# Changing a nanobody against an Alicyclobacillus DUF3303 protein

The target is a DUF3303 domain-containing protein from Alicyclobacillus.

Target sequence: MLFHVTARHDIDNCGMYNDEVRQALQEFLPTMPSRCQELDVKVHFAVAGHPDHVFYLLVEADDLTAICTLLCEVPMKQEFDIKPVRRVDRTNAIG

Starting nanobody (both chains are numbered sequentially): QVKLQESGGGLVQPGGSLRLSCASSVPLSDFDAHGWYRQAPGKQRELVAGILTDGDTKYADSVKGRFTISRDDAKNTVFLQMNSLTTEDTAVYYCNALRFENLQFEEYWGQGTQVTVSS

In silico complex, binder last:
């Protein structure tokens, strides 16, 4: 099942400005591929909206619990919006 | 090799001004963010001002309205204009540059420049 994730952080919690957050992310992010494999979560893409302090992810998992577990492990204070979605352009013909 | 070189520090009286410069050995567009940090004796290093490649900026509350970060891409240099200085601004000032790539932050730091505000 596909889920779209919007993850917003406050400017005070941004790794580009906050030294403590950046150090924590540097330790966590390299482990994320293995953690995704353990949780059976597939990340199709992850992108950042720099002026808005937001990440957008498309993730695939059997249920929402695996996604919530993964996202809550990220060592940065964020607010999440997670919605079930489906692909309408499976051949990527639009782009 | 990426190298950052600070200049412009020194001794200044309260109410005075200084302009710090951070010269980069590579184009500023190679990075996602630049910043000025400071560390006073016995204190933790803190962000003073940051600037992103898109021009977004952040200032510490203690320096808002007095300090201005800017960049000159043609000169590969980031500046910190410091006005209305007080003794509480006395610290070593460091510039940095950040590049986020492949789920990792690449951090580059200058050696630091001393700013002393004293009568």
């Amino acid at each position: 099942m596909l889920f779209h994730v919007t993850a917003r952080h406050d400017i005070d919690n941004c790794g580009m400005y906050n030294d403590e957050v950046r150090q924590a992310l540097q330790e966590f992010l390299p482990t994320m591929p293995s953690r995704c494999q353990e949780l059976d979560v597939k990340v199709h893409f992850a992108v950042a909206g720099h002026p808005d302090h937001v990440f957008y992810l498309l993730v695939e998992a059997d249920d929402l619990t695996a996604i919530c577990t993964l996202l809550c492990e990220v060592p940065m204070k964020q607010e999440f919006d997670i919605k079930p979605v489906r692909r309408v352009d499976r051949t990527n013909a639009i782009g | 090799q990426v190298k950052l070189q600070e200049s412009g520090g020194g001794l200044v009286q309260p109410g005075g001004s200084l302009r710090l410069s951070c010269a980069s050995s590579v184009p500023l567009s190679d990075f996602d963010a630049h910043g000025w940090y400071r560390q006073a004796p016995g204190k933790q290093r803190e962000l003073v001002a940051g600037i992103l490649t898109d021009g977004d900026t952040k200032y510490a509350d203690s320096v808002k309205g007095r300090f201005t970060i800017s960049r000159d891409d043609a000169k590969n240099t980031v500046f910190l204009q410091m006005n209305s200085l007080t003794t509480e601004d006395t610290a070593v000032y460091y510039c940095n540059a950040l590049r986020f790539e492949n789920l990792q932050f690449e951090e580059y730091w200058g050696q630091g420049t001393q700013v002393t505000v004293s009568s």

All structures and outcomes here are computed predictions, and none has been confirmed by experiment.

## L52Q, L103F and F105W

This variant combines L52Q in CDR2 with L103F and F105W in CDR3. Predicted binding is diminished relative to the starting design, which remains the template. Q52 adds hydrogen bonds to target Y17 and H53, but binder D56 loses its own to Y17. F103 leaves target L29 for A46, and W105 trades target L25 for H50. The larger rings may fit this hydrophobic patch poorly, though no single change can be blamed.

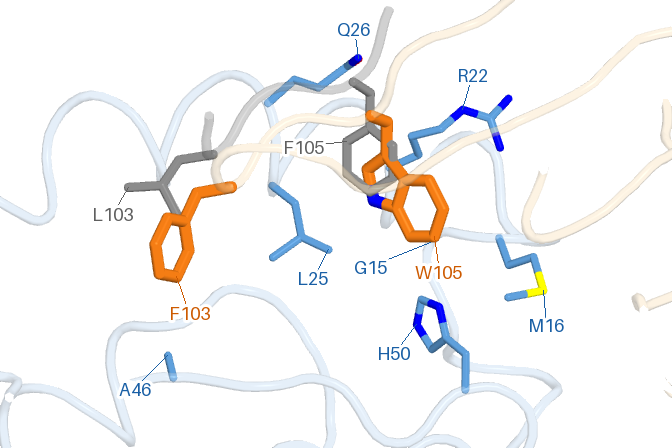
F105W and L103F near target R22, L25, Q26, A46 and H50, with old side chains gray, new ones orange and target residues blue. Each close-up shows one of several predicted models, with close polar atoms joined by dashes; only those that persist from model to model count as bonds in the text.

## D56N, L103Y and F105V

The predicted affinity conferred by D56N, L103Y and F105V trails the template's by a wide margin. The variant cannot be placed reliably on the target. In the template, D56 hydrogen-bonds to target Y17, L103 meets target L29, and F105 spans target G15, M16, R22, L25 and Q26. Valine is probably too small to cover that surface.

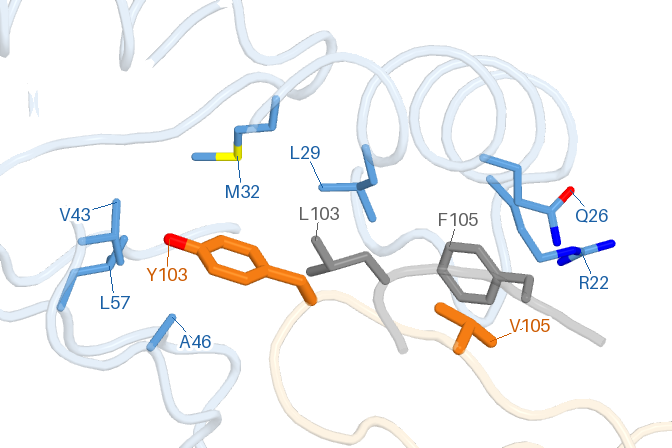
F105V and L103Y with target R22, Q26, L29 and M32.

## L52N and K58W

Against the template, L52N with K58W likely loses heavily on binding. No dependable binding arrangement emerges. L52 normally lies against target M16 and Y17, while K58 touches target I11 and Y17 and forms a salt bridge with D12. Losing both a hydrophobic side chain and a charge pair may leave CDR2 with little grip.

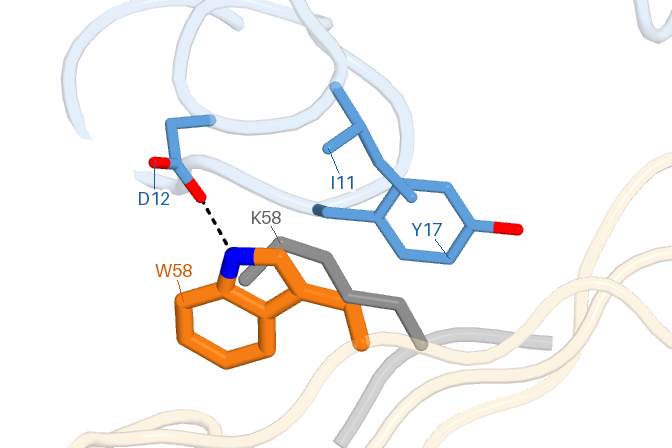
K58W with target I11, D12 and Y17.

## D54E and L103M

The interface after D54E and L103M is plausibly more stable, and this variant becomes the template. In CDR2, D54 only grazes target H50 and P51, whereas the longer E54 rests against P51. M103 sits more loosely by target L29 than leucine does, and D32 in CDR1 gains contact with target H50. The gain may come from the H50–P51 loop, but neither change is tested alone.

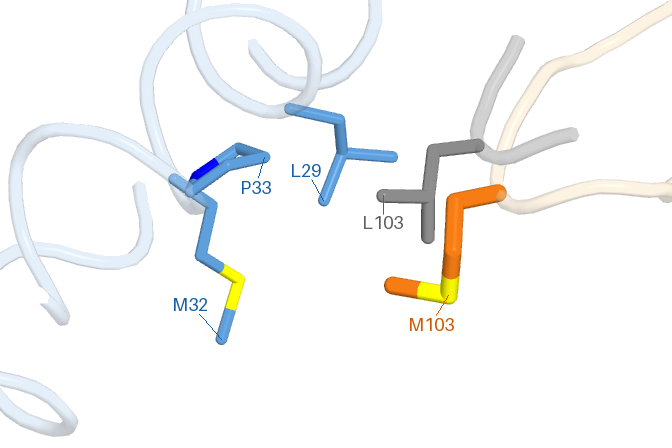
L103M with target L29, M32 and P33.

## K58R

Computationally, the binder carrying K58R binds less favorably than the template. Arginine keeps the salt bridge to target D12 and the contacts with I11 and Y17, but no longer nestles against D12. Charge alone therefore seems insufficient, and the slimmer lysine may fit better.

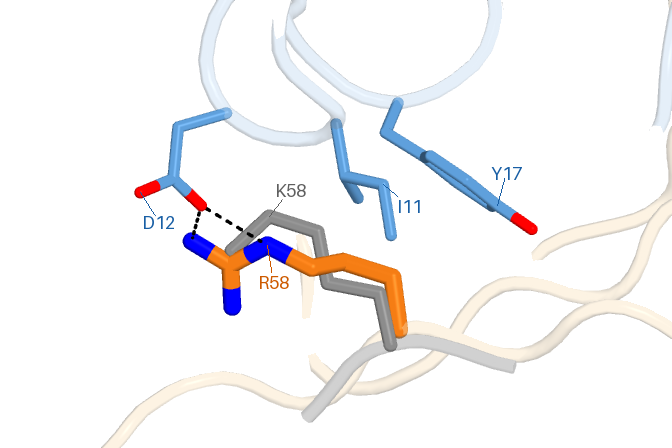
K58R with target I11, D12 and Y17.

## K58H, L98M and E101D

Here K58H is examined with the CDR3 changes L98M and E101D. Predicted binding is greatly diminished. Histidine, short and mostly neutral, loses the salt bridge to target D12. Binder L52 also slips off target M16, and D56 loses its backbone hydrogen bond with target Y17. M98 preserves leucine's contacts with target M16 and R22, and position 101 has no lasting contact either way, so suspicion falls mainly on K58H.

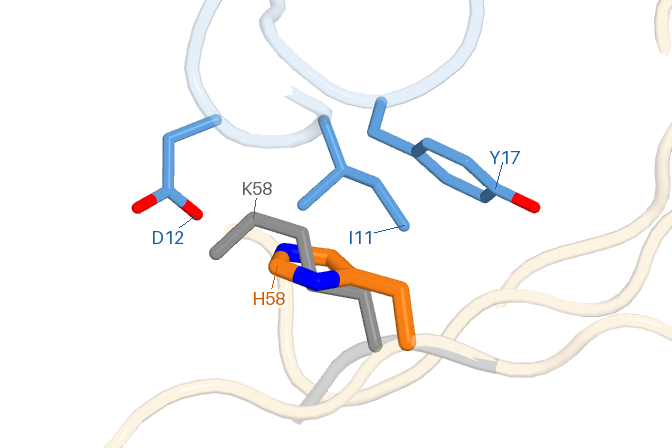
K58H with target I11, D12 and Y17.

## K58R and F100Y

The modelled affinity conferred by K58R with F100Y falls far below the template's. R58 behaves as before, while Y100 keeps target M16 but loses L29. Since K58R alone costs less, F100Y appears to add to the damage, perhaps because its hydroxyl suits a nonpolar surface poorly.

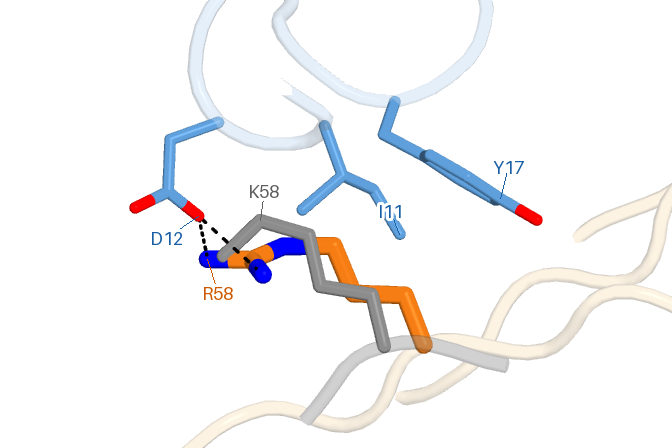
K58R with target I11, D12 and Y17.

## L52F

Against the template, L52F likely loses on binding. Phenylalanine retains the contacts with target M16 and Y17 and even adds a backbone hydrogen bond with Y17. The contacts do not explain the loss, though the ring may be awkwardly bulky here.

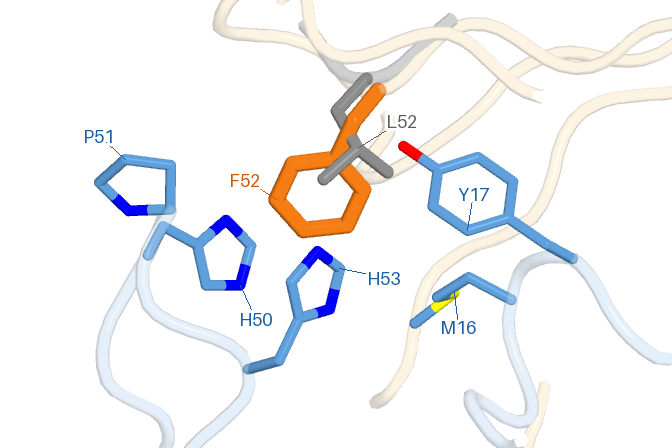
L52F with target M16, Y17, H50, P51 and H53.

## N96R and E107D

The interface after the CDR3 changes N96R and E107D is plausibly much less stable. N96 only brushes target R22, and arginine puts a like charge beside it. The shorter D107 loses glutamate's salt bridge to R22 and hydrogen bond to target Q26. Framework R45 also loses its salt bridge to target D19. Together, the changes appear to undo the charge pairing along this helix.

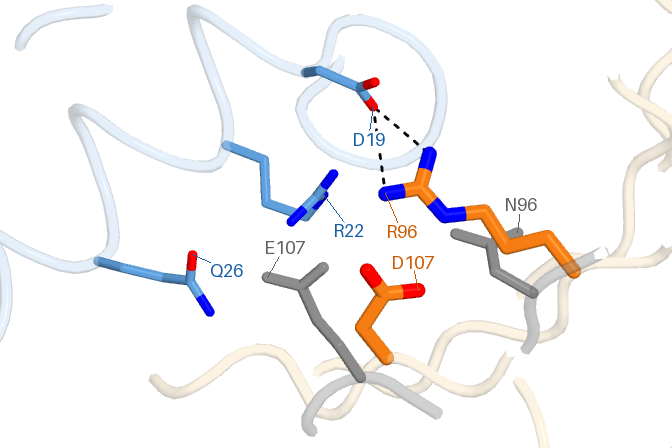
E107D and N96R with target D19, R22 and Q26.

## L98R, F100Y and M103S

Computationally, the binder carrying L98R, F100Y and M103S binds far less favorably than the template. Its position on the target is uncertain. All three changes make CDR3 more polar where it faces target M16 and L29. Arginine also replaces a leucine that lies against target R22, so repulsion may contribute.

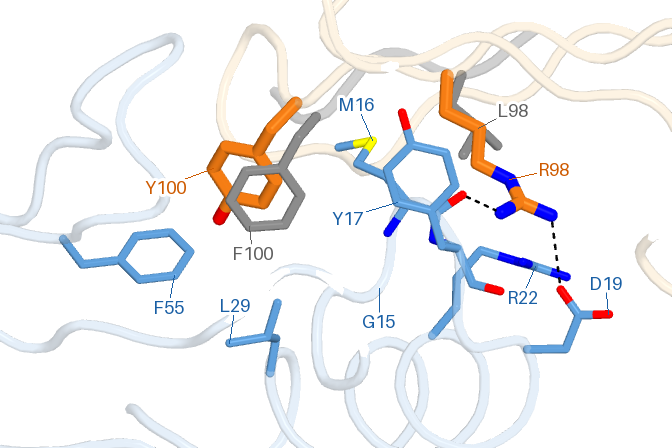
L98R and F100Y with target M16, R22, L29 and F55.

## L52I

Here L52I is examined alone. Predicted binding is enhanced, and the variant becomes the template. Isoleucine keeps target M16 and Y17, reaches H50 and P51, and gains a backbone hydrogen bond with Y17. Binder D32 and T53 also gain contacts with the H50–P51 loop, although E54 lets go of P51 and F100 of target M16. Q52 and F52 make the same backbone bond in losing variants, so isoleucine's branched shape is the likelier advantage.

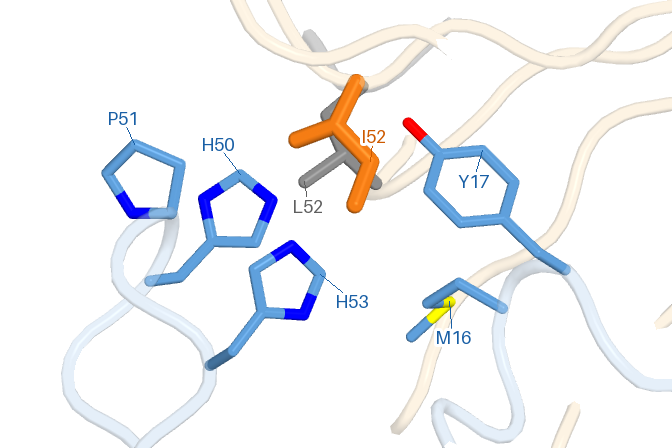
L52I with target M16, Y17, H50, P51 and H53.

## I51M, E54D and R99I

The predicted affinity conferred by I51M, E54D and R99I exceeds the template's, so all three carry forward. Position 51 skims target Y17 before and after, the restored D54 just reaches target P51, and position 99 stays out of steady contact. Target H50 now makes a backbone hydrogen bond with binder T53 instead of D32, and loses contact with I52. The benefit may be indirect, through loop shape, and cannot be assigned to one change.

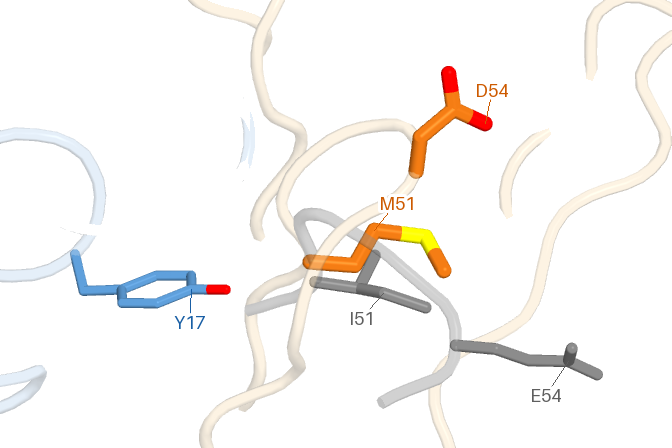
I51M and E54D with target Y17.

## I52V and F100M

Against the template, I52V with F100M likely loses badly on binding. The smaller V52 holds target M16 and Y17 but trades P51 for H50. F100 lies against target L29 and F55, whereas M100 touches only M16. Binder T53 also loses its bond to target H50. Reduced hydrophobic coverage at either changed position could be responsible.

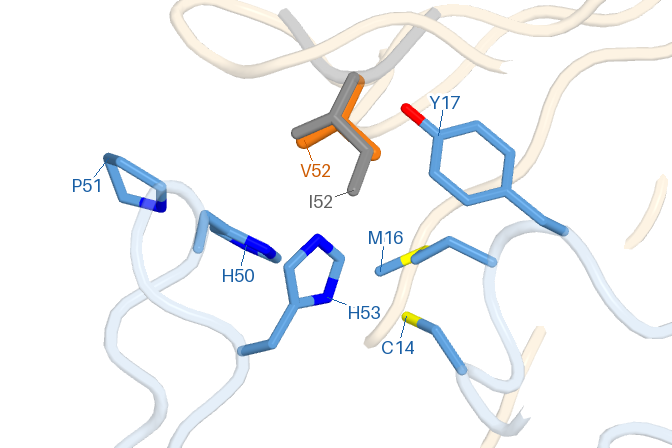
I52V with target M16, Y17, H50 and P51.

## D32Q and D54W

The interface after D32Q and D54W is plausibly as stable as before, and the template stays. Q32 touches target M16 and H50 just as aspartate does, suggesting that the charge is dispensable. W54 leans on target H50 and P51, but the added contact brings no predicted net gain.

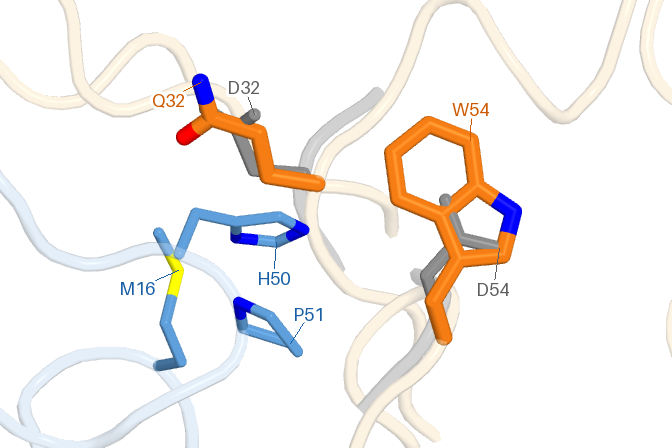
D32Q and D54W with target M16, H50 and P51.

## D32Y, G50V and M51Y

Computationally, the binder carrying D32Y, G50V and M51Y binds much less favorably than the template. No trustworthy complex is predicted. In the template, D32 sits against target M16 and H50, while binder G50 and M51 lie at the edge of target Y17. Enlarging all three may crowd the interface or distort CDR2.

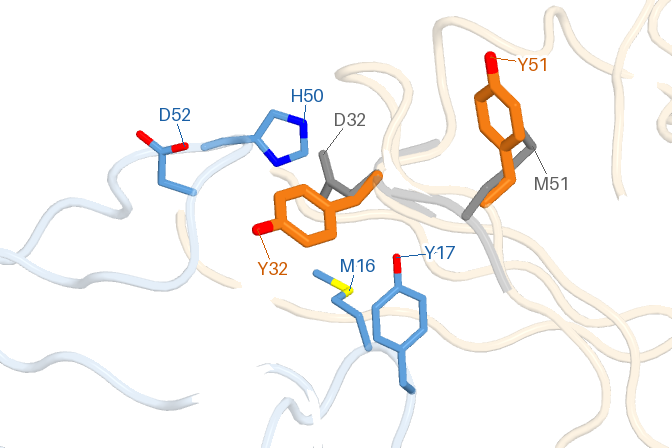
D32Y and M51Y with target M16, Y17 and H50, the variant laid onto the earlier design's pose.

## D54W

Here D54W is examined by itself. Predicted binding is essentially unaffected, and the template stays. Like aspartate, tryptophan only grazes target P51. Binder I52 and F100 gain contact with target H50, while T53 loses its hydrogen bond there. Position 54 seems peripheral enough to accept very different side chains.

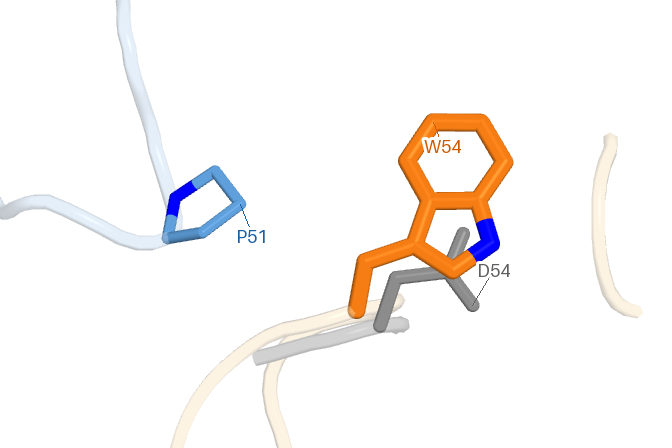
D54W with target P51.

## F100T

The predicted affinity conferred by F100T trails the template's by far. Threonine gives up target L29 and F55 and touches only M16. Binder D32, I52 and T53 also lose contacts with target M16, P51 and H50, respectively. This lone change suggests that the phenyl ring both covers a hydrophobic patch and helps seat the other loops.

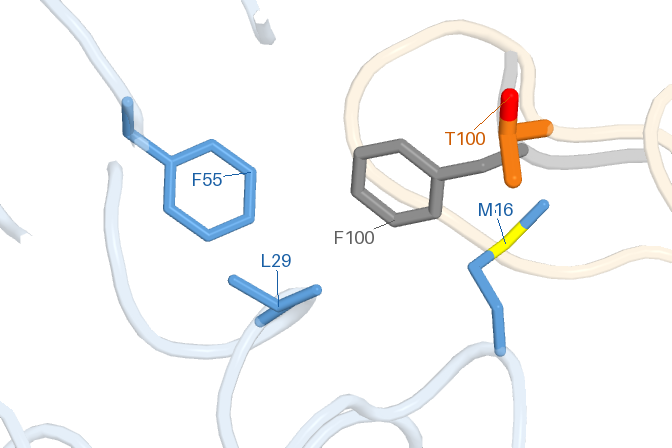
F100T with target M16, L29 and F55.

## The final design

The best design carries I51M, L52I, R99I and L103M, with position 54 back at aspartate. It is predicted to bind far better than the starting nanobody, with a confidently modelled interface.

Final sequence: QVKLQESGGGLVQPGGSLRLSCASSVPLSDFDAHGWYRQAPGKQRELVAGMITDGDTKYADSVKGRFTISRDDAKNTVFLQMNSLTTEDTAVYYCNALIFENMQFEEYWGQGTQVTVSS

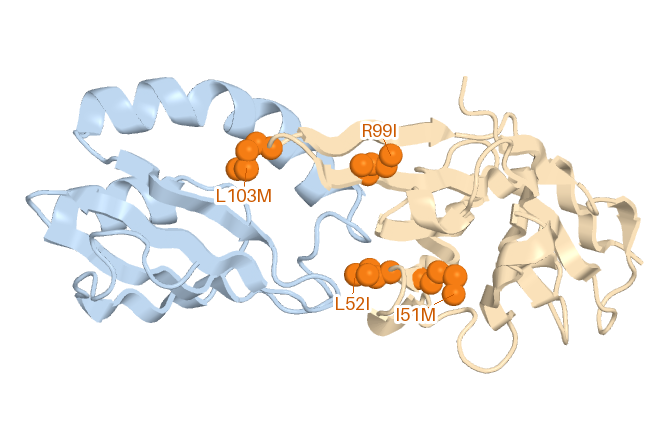
The whole final complex, with the target pale blue, the binder pale orange and side chains that differ from the start as orange spheres.

## What the target wants

The predictions favor hydrophobic cover around target M16 and Y17, supplied by binder A33, L47, I52, L98 and F105. Position 52 does best with isoleucine, ahead of leucine and phenylalanine. Position 100 favors phenylalanine against target L29 and F55, as every variant with tyrosine, methionine or threonine there fares much worse. F105 also appears worth keeping, although it is never changed alone.

Around this core, the predictions favor matched polar partners: binder K58 with target D12, R45 with D19, E107 with R22 and Q26, and D56 with Y17. Position 54 is permissive, and position 32 appears to accept glutamine.

They disfavor arginine at position 58 and, on evidence from combined changes, added positive charge near target R22, a shorter acid at 107, and extra bulk across binder positions 32, 50 and 51.